Client: The target is a zinc-ribbon domain-containing protein from a Pseudomonadota bacterium: MIIECTNCQSRFKVDESKIGSKGSKFKCSKCDSIIVVPALKKAEDEVHHSMFKDKSDDQPASEAGRKKKIIVADDTSFFREMLKDIMTKEGYEVIVAENGEEALQKVKHELPDLDLLLLDMLMPKMDGFAVVRELKKGAMGKDLPILALSGVFKSEEDRERMKELGVAGYIDKDTPPEDILRRVNMILRPGEIT

The starting binder is a nanobody: QVQLQESGGGLVQPGGSLTLSCAASGYTESIQIMGWFRQAPGKENEGVAAILLGLDVATYADSVKGRFTISRDNAKDTVYLRMNSLKPEDTAIYYCASGKGLYMGSEKNSYWGQGTQVTVSS

A model of the two together, with the target as the first chain:
């Protein structure tokens, strides 16, 4: 089947046999964004069938029985507040950080109950690249999805640098708010598309 | 090719109220966010309020929360900033801005008006 990356619009051929009973997540080979593919058929495993019904009211609780939790790290207070307001209205719990050192400290404090880090790559004290490198050193942060935010993802070199860091995806700060939210929902609410 | 026209600025006493308006024209289908920035003498631009048109979300700077309200007239591609309980530190040139992304101050795909002066003085 053919799937399309919601970030860069690249198309990929995926073997349908690789789509799990709960759906599957694929890393876009072009922009490293996560592509969520819903389950194809329901008849083989009724235990996993509830994934297809999850618009909002059949969503399983997180490990601690609470909202999905996001840290938003950006040194620009107005942009940080806009992200917070968007994610809060969508029903997420949001914790903010103003710089890389604060972001790292808060991520470590909230793990393993943290579901996503939205990370500005250009921050004072400790930039986003340094934050990602620190998180990847330990078992605590290696599986945490990170969406990198920047206005500097313009060249092939920038894309390759970000791919080597192993973040879940990259968002240009000129990206429309609805598309940012869609990317977050694809990661945190698989099978729910707005 | 979006043009923004501000109006409603002026001189007001402390504690007073003003309403700014910003009318957008041109290719307005591309606008995802509209908002207000201000620049006081000797200071950098700062965000004041923004409305995310597709999500119906409004965001405010901490310094204006509870005093300012941003709203939209969908029929006319116009946003308003109602400013109550004005203080001398609200004195600034207020700029309307629009764009596709959350970073309304960015160089690309952002449009700015010429600005309107708000002066809060006795």
């Amino acid at each position: 089947m053919i799937i399309e990356c919601t970030n860069c619009q690249s198309r990929f051929k995926v073997d349908e046999s690789k789509i799990g009973s709960k759906g599957s997540k694929f890393k876009c080979s072009k922009c490293d964004s996560i592509i969520v593919v819903p389950a194809l058929k329901k008849a083989e495993d009724e235990v996993h069938h509830s994934m297809f019904k999850d618009k909002s009211d059949d969503q399983p609780a997180s490990e601690a029985g609470r909202k999905k939790k996001i840290i938003v790290a950006d040194d620009t207070s107005f942009f940080r507040e806009m992200l917070k307001d968007i994610m809060t209205k969508e029903g997420y719990e949001v914790i903010v950080a103003e710089n890389g050192e604060e972001a790292l400290q808060k991520v470590k404090h909230e793990l393993p109950d943290l579901d996503l880090l939205l990370l500005d790559m250009l921050m004072p004290k400790m930039d986003g690249f340094a934050v990602v490198r620190e998180l990847k050193k330990g078992a605590m942060g290696k599986d945490l999805p990170i969406l990198a935010l920047s206005g500097v993802f313009k060249s092939e070199e920038d894309r390759e640098r970000m791919k080597e860091l192993g973040v879940a995806g990259y968002i240009d700060k000129d990206t429309p708010p609805e598309d940012i939210l869609r990317r977050v929902n694809m990661i945190l609410r698989p099978g729910e598309i707005t | 090719q979006v043009q923004l026209q501000e109006s409603g600025g002026g001189l007001v006493q402390p504690g007073g109220s003003l309403t700014l308006s910003c009318a957008a024209s041109g290719y307005t289908e591309s606008i995802q966010i509209m908002g207000w920035f201000r620049q006081a003498p000797g200071k950098e631009n700062e965000g004041v309020a923004a409305i995310l048109l597709g999500l119906d979300v409004a965001t405010y700077a901490d310094s204006v929360k509870g005093r300012f309200t941003i709203s939209r007239d969908n029929a006319k591609d116009t946003v308003y900033l109602r400013m109550n309980s004005l203080k001398p530190e609200d004195t600034a040139i207020y700029y309307c801005a629009s764009g596709k992304g959350l970073y309304m101050g960015s160089e690309k795909n952002s449009y700015w008006g010429q600005g309107t002066q708000v002066t809060v003085s006795s």

What does the site look like?

Consultant: The target's helices present hydrophobic Phe78, Phe79, Met82, Leu83, Ile86, Pro177 and Ile180, with charged Glu81, Asp85, Lys89 and Glu178 nearby and a loop running from Lys173 to Pro176. The nanobody meets this surface mainly with CDR2 and CDR3. Numbering is sequential along each chain, not by an antibody scheme. All structures and changes in binding here are predictions, not measurements. Each variant is compared with the incumbent, the best design so far.

Client: What happens with Gly101Leu and Leu102Phe in CDR3?

Consultant: The predicted effect is strongly negative. Leu102 sits against the target's Phe79, Met82, Leu83, Ile86, Pro177 and Ile180, whereas Phe102 only grazes Phe79 and Met82. Leu101 finds no stable contact. The added bulk may unseat the loop, though either replacement could be responsible.

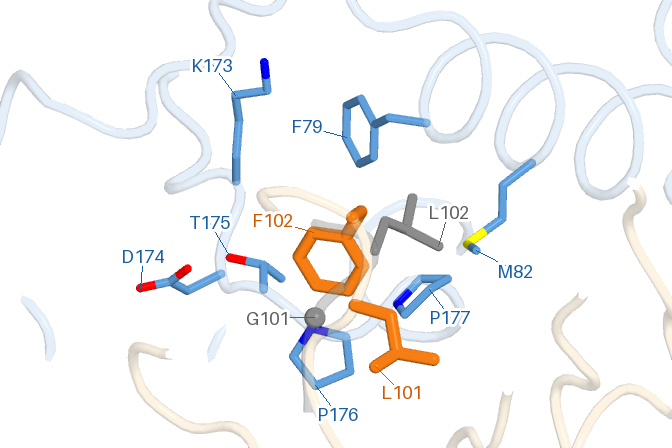
Leu102Phe and Gly101Leu near target Phe79, Met82 and Lys173, with old side chains gray, new ones orange and target residues blue. Here and below, any dashes link polar atoms that lie close in one sampled model; the description keeps to bonds found in a majority of the models.

Client: And Lys100Arg with Tyr103Asn?

Consultant: Predicted binding is about unchanged. Either basic residue at binder position 100 only skims the target. Asn103 keeps the tyrosine's contact with target Lys173 but gives up Thr76 and Phe79, so the ring seems dispensable.

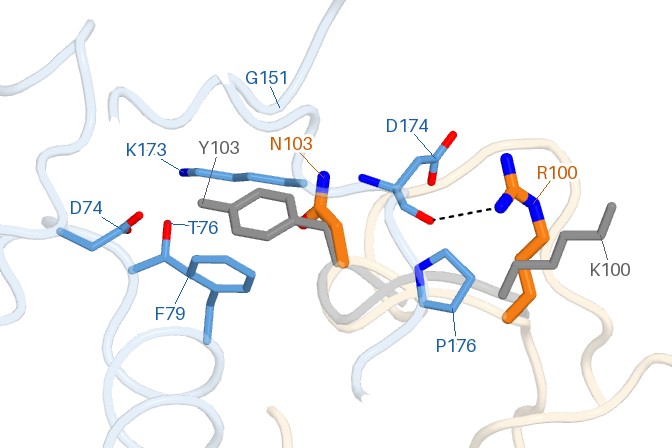
Tyr103Asn and Lys100Arg, with target Thr76, Phe79, Lys173 and Asp174.

Client: What about Tyr103Arg with Ser106Asn?

Consultant: That variant underperforms in silico. Arg103 forms a salt bridge with the target's Asp174 and stays against Lys173, but loses Thr76 and Phe79. Asn106 drops the serine's faint contact with Asp174. A new charge pair does not guarantee a gain.

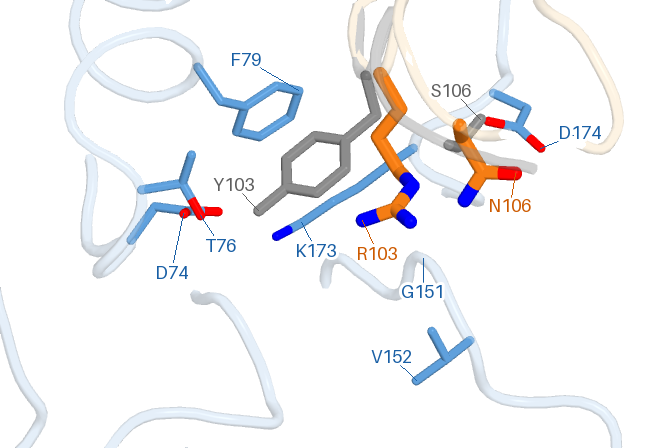
Tyr103Arg and Ser106Asn, with target Phe79, Lys173 and Asp174.

Client: Suppose Gly54Tyr in CDR2 accompanies Tyr103Thr.

Consultant: The pair is computed to be unfavorable. Tyr54, like the glycine, hardly reaches target Glu178. Thr103 keeps Lys173 and trades the Thr76 and Phe79 contacts for a hydrogen bond to Asp174. The cost cannot be assigned to either replacement alone.

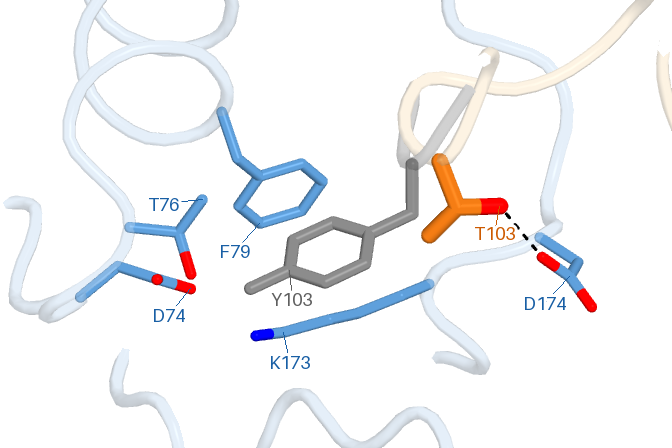
Tyr103Thr beside target Thr76, Phe79, Lys173 and Asp174.

Client: How do Gly54Ser and Gly101Ala fare?

Consultant: This variant is less likely to bind, by the model. Both glycines have only faint contacts, while Ser54 hydrogen-bonds to target Glu178 and Ala101 rests on Asp174. However, the binder's Leu55 loses its packing on Ile86 and Pro177 and its backbone hydrogen bond to Lys89, which may outweigh those additions.

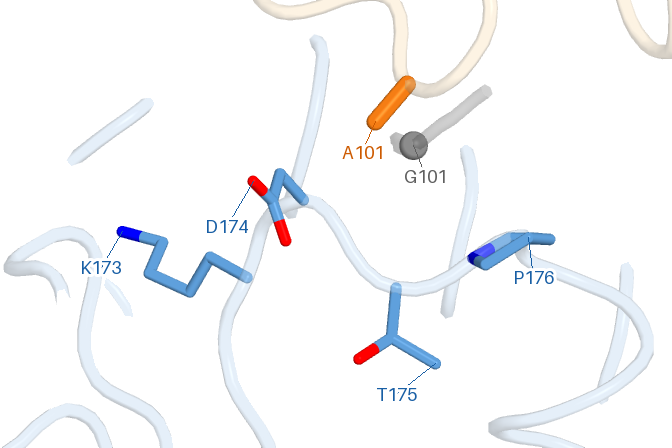
Gly101Ala beside the target loop from Lys173 to Pro176.

Client: What does Thr59Ile do alongside Tyr103Asn?

Consultant: Together they underperform badly in silico. In CDR2, Thr59 lies against target Phe78, Glu81 and Met82 and hydrogen-bonds to Asp85. Isoleucine has no hydroxyl and keeps only Phe78 and Met82. The binder's Leu55 and Asp56 also lose their backbone bonds to Lys89. Asn103 again retains only Lys173, but it is tolerated alongside Arg100, so suspicion falls on Ile59.

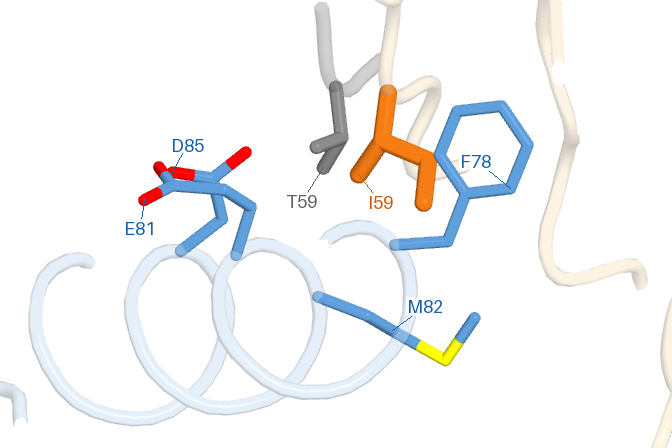
Thr59Ile with target Phe78, Glu81, Met82 and Asp85.

Client: And Asp56Gln with Asn109Glu?

Consultant: The predicted effect is neutral. Binder residue 56 bonds to target Lys89 through its backbone, which glutamine does equally well. In CDR3, Glu109 gives up only a marginal contact with Asp174.

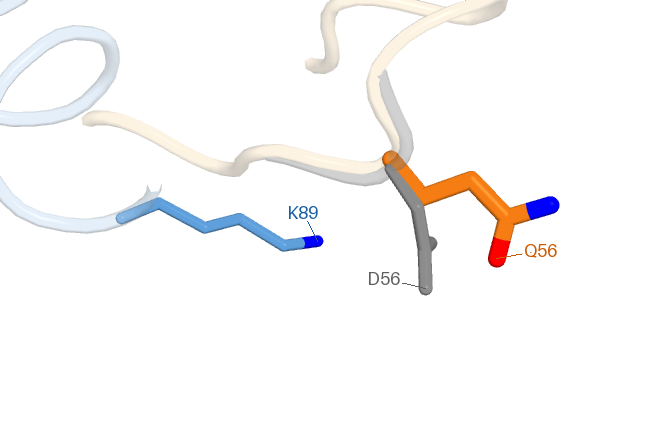
Asp56Gln next to target Lys89.

Client: What about Ala58Thr with Tyr103Asn?

Consultant: This combination is computed to be favorable and becomes the incumbent, with both replacements carried forward. Thr58, like the alanine, only brushes target Asp85, but neighboring Val57 gains contact with Ile86. Asn103 lacks the ring's contacts with Thr76 and Phe79, yet lies against Lys173 and now makes a backbone-to-backbone hydrogen bond with it. Since Asn103 brings no gain with its other partners, Thr58 may help by settling CDR2, but its own contacts do not show how.

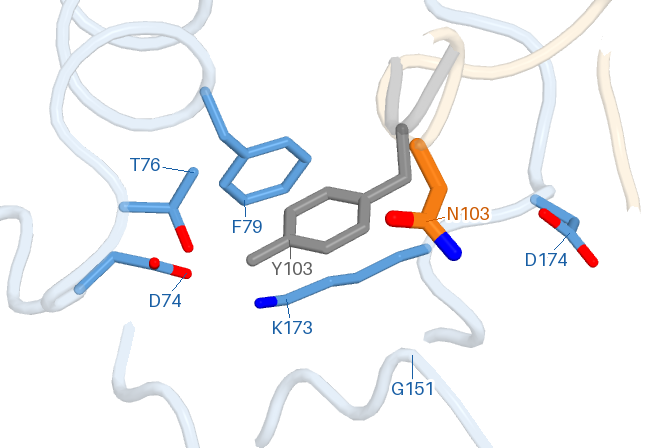
Tyr103Asn with target Thr76, Phe79, Lys173 and Asp174.

Client: How does the incumbent take Gln32Tyr in CDR1 and Leu102Trp?

Consultant: The predicted effect is negative. Tyr32 turns a glancing contact into packing on target Pro176. Trp102 keeps the leucine's hydrophobic partners and adds hydrogen bonds to the backbone of Lys173 and Thr175. The contacts look richer and do not explain the decline.

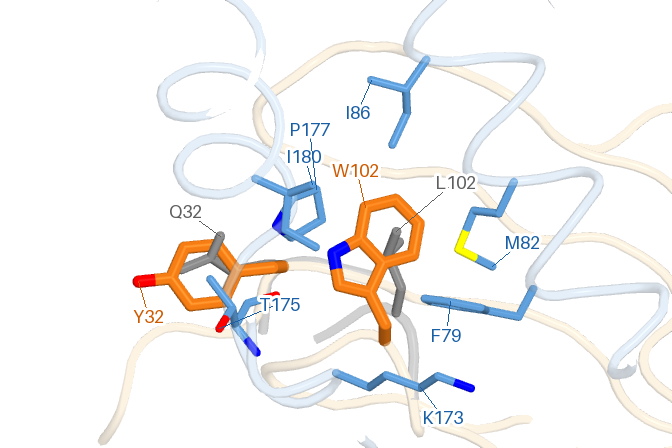
Leu102Trp and Gln32Tyr, with target Phe79, Met82, Ile86, Thr175 and Pro177.

Client: And Gly54Ser with Asn109Thr?

Consultant: In silico, the variant is level with the incumbent. Ser54 packs against target Glu178 and hydrogen-bonds to it, while Thr109 loses the bond that Asn109 makes to Asp174 in the incumbent. The two may cancel, or both may matter little.

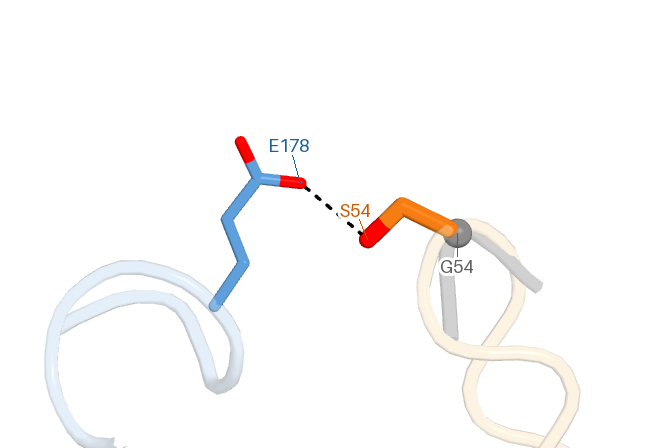
Gly54Ser beside target Glu178.

Client: What follows from Ala50Gly and Leu55Ser, both in CDR2?

Consultant: The variant is far less likely to bind, by the model, and cannot be placed reliably on the target. In the incumbent, Ala50 touches target Phe78, and Leu55 covers Ile86, Pro177 and Glu178. Both replacements remove nonpolar carbon, which plausibly leaves too little to hold the loop there.

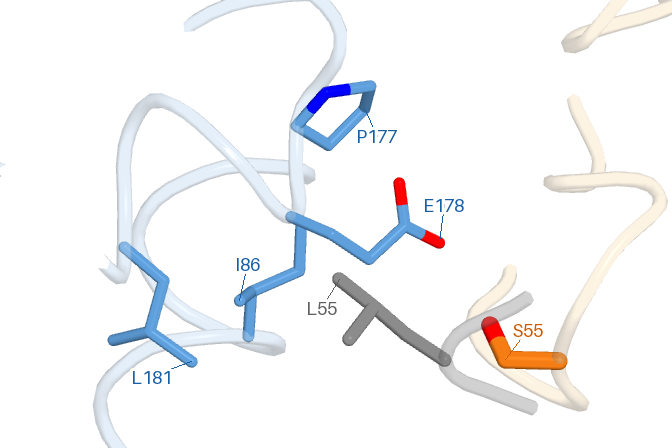
Leu55Ser with target Ile86, Pro177, Glu178 and Leu181.

Client: What about Leu55Lys with Leu102Ser?

Consultant: These are computed to be highly unfavorable, and no trustworthy binding arrangement emerges. Both binder leucines normally rest on target Ile86 and Pro177, with Leu102 also reaching Phe79, Met82, Leu83 and Ile180. A charged residue and a small polar one are probably poor substitutes on such a greasy surface.

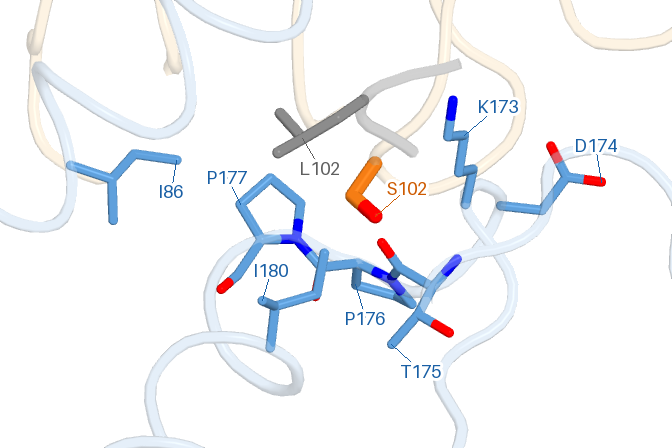
Leu102Ser laid onto the earlier design's pose, with target Ile86, Pro177 and Ile180.

Client: How about Leu52Ile in CDR2 with Gly101Ser?

Consultant: This variant outperforms the incumbent in silico and takes its place, keeping Thr58 and Asn103. Ile52 preserves the leucine's contacts with target Ile86 and Pro177. Ser101 packs on Asp174, which the glycine only skims, and Asn103 gains a hydrogen bond to that aspartate. In exchange, Leu102 leaves Ile180, Asn103 loses its backbone bond to Lys173, and Asn109 loses its bond to Asp174. CDR3 may sit better against the target loop, but the share of each replacement is unknown.

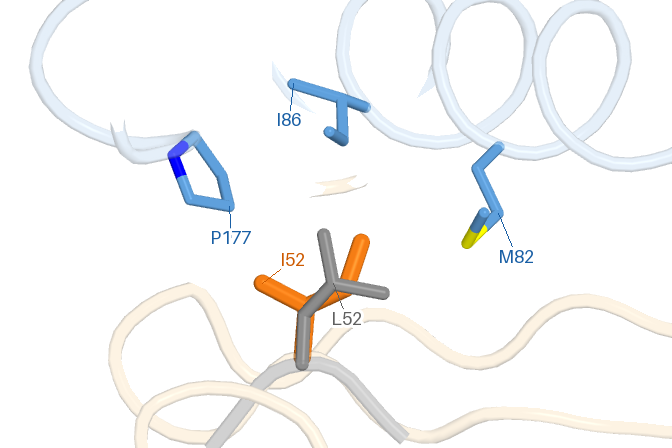
Leu52Ile with target Met82, Ile86 and Pro177.

Client: What do Gly54Ser and Lys100Arg do in that background?

Consultant: They leave predicted binding much as it is. Ser54 again hydrogen-bonds to target Glu178, and the binder's Ile52 picks up Met82. Arg100, like the lysine, scarcely meets Pro176 and Pro177. The serine's bond seems to be worth little.

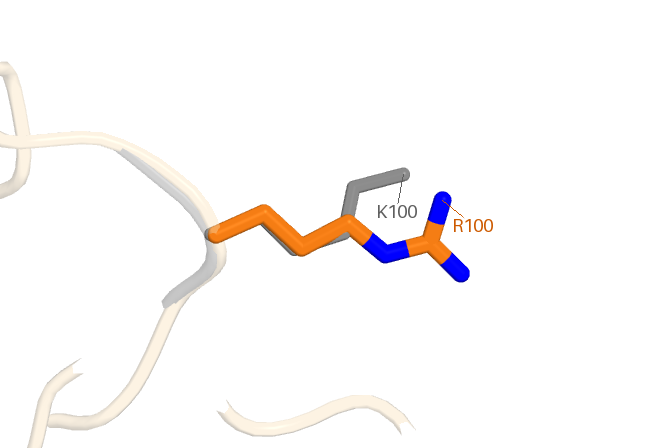
Lys100Arg, with no target residue close enough to be drawn.

Client: And Ile52Pro with Ser101Asn?

Consultant: The predicted effect is sharply negative. Pro52 loses target Pro177 and only grazes Ile86, and the binder's Asp56 still touches Lys89 but loses its backbone bond to it. Asn101 stays on Asp174 and adds a hydrogen bond to its backbone. Proline's constrained backbone may distort CDR2, though the asparagine could contribute to the loss too.

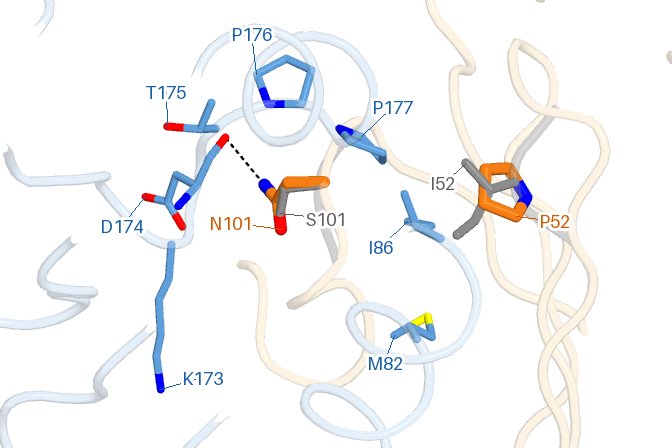
Ser101Asn and Ile52Pro, with target Ile86, Asp174 and Pro177.

Client: What about Gly99Asn and Ser106Asn in CDR3?

Consultant: The computed result is essentially a tie. Neither position holds a lasting contact with the target, before or after. The binder's Met104 gains contact with target Met82, without evident benefit.

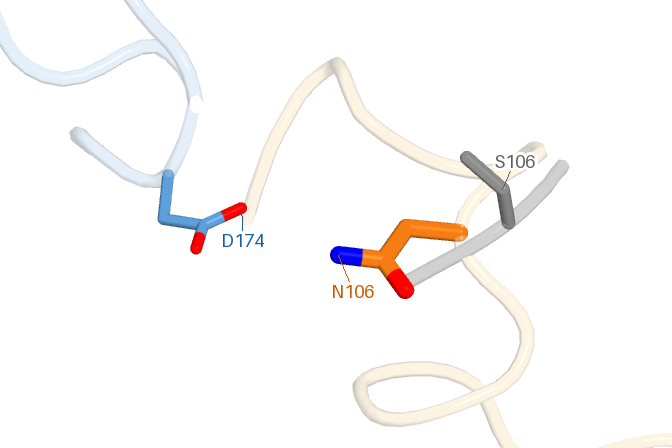
Ser106Asn with target Asp174.

Client: How do Leu102Thr and Asn103Glu compare with the incumbent?

Consultant: They underperform by a wide margin in silico. The shorter Thr102 keeps target Phe79, Met82 and Pro177 but no longer reaches Leu83 or Ile86. Glu103 stays on Lys173 but loses the hydrogen bond to Asp174, whose charge may repel it. The incumbent's salt bridge from Asp56 to target Lys89 also disappears.

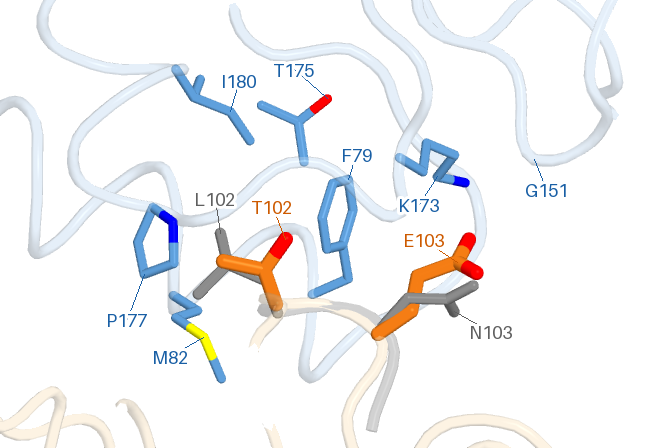
Leu102Thr and Asn103Glu, with target Phe79, Met82, Lys173 and Pro177.

Client: And Gly54Val with Leu102Phe?

Consultant: By the model, this variant is less likely to bind. Phe102 here keeps the leucine's partners and adds target Ile180, while Val54 packs on Glu178. But the binder's Leu55 loses Glu178, and Asp56 loses its salt bridge to Lys89. The extra bulk at either position may shift CDR2.

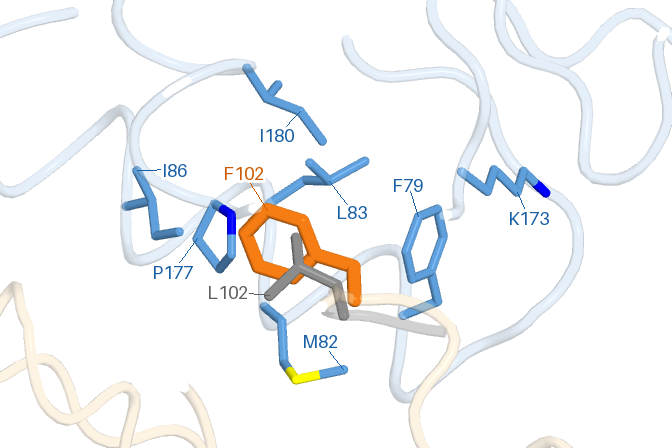
Leu102Phe among target Phe79, Met82, Leu83, Ile86, Pro177 and Ile180.

Client: Which design is best overall?

Consultant: The one carrying Leu52Ile, Ala58Thr, Gly101Ser and Tyr103Asn. It far outperforms the start in silico, and its interface is modelled with confidence. Its sequence is: QVQLQESGGGLVQPGGSLTLSCAASGYTESIQIMGWFRQAPGKENEGVAAIILGLDVTTYADSVKGRFTISRDNAKDTVYLRMNSLKPEDTAIYYCASGKSLNMGSEKNSYWGQGTQVTVSS

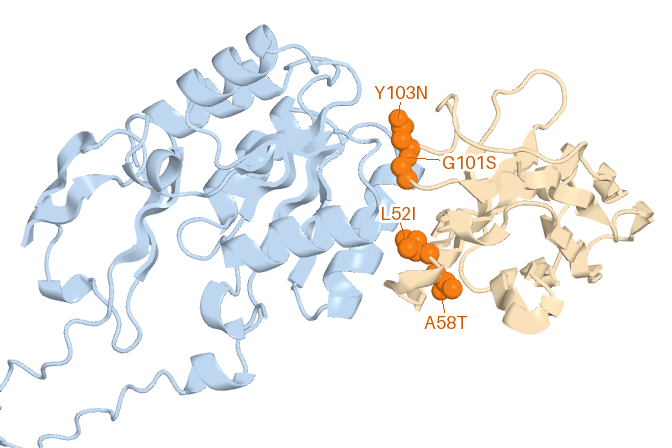
The whole final complex, with the target pale blue, the binder pale orange and the side chains that differ from the start as orange spheres.

Client: So what does this target want from a binder?

Consultant: The predictions favor medium-sized aliphatic side chains on its hydrophobic patch. Leu102 covers target Phe79, Met82, Leu83, Ile86 and Pro177, while Ile52, Leu55 and Val57 surround Ile86. Ala50 and framework Phe37 meet target Phe78.

Around that patch, the predictions favor compact polar residues: Thr59 bonding to target Asp85, and Ser101 and Asn103 against Asp174, with Thr58 in support. The binder's Asp56 and Lys65 pair with target Lys89 and Glu81, although glutamine at 56 is tolerated in the starting background. Positions 99, 100, 106 and 109 appear permissive.

They argue against aromatic or small polar residues at 102, polar or charged ones at 55, proline at 52, isoleucine at 59, and bulk at 54 or 101. Because the replacements come in pairs, these warnings are inferences, firmest at 102, where every variant that replaces the leucine is predicted to bind less well. Extra hydrogen bonds at the rim are not enough by themselves, so the predictions favor preserving the hydrophobic fit first.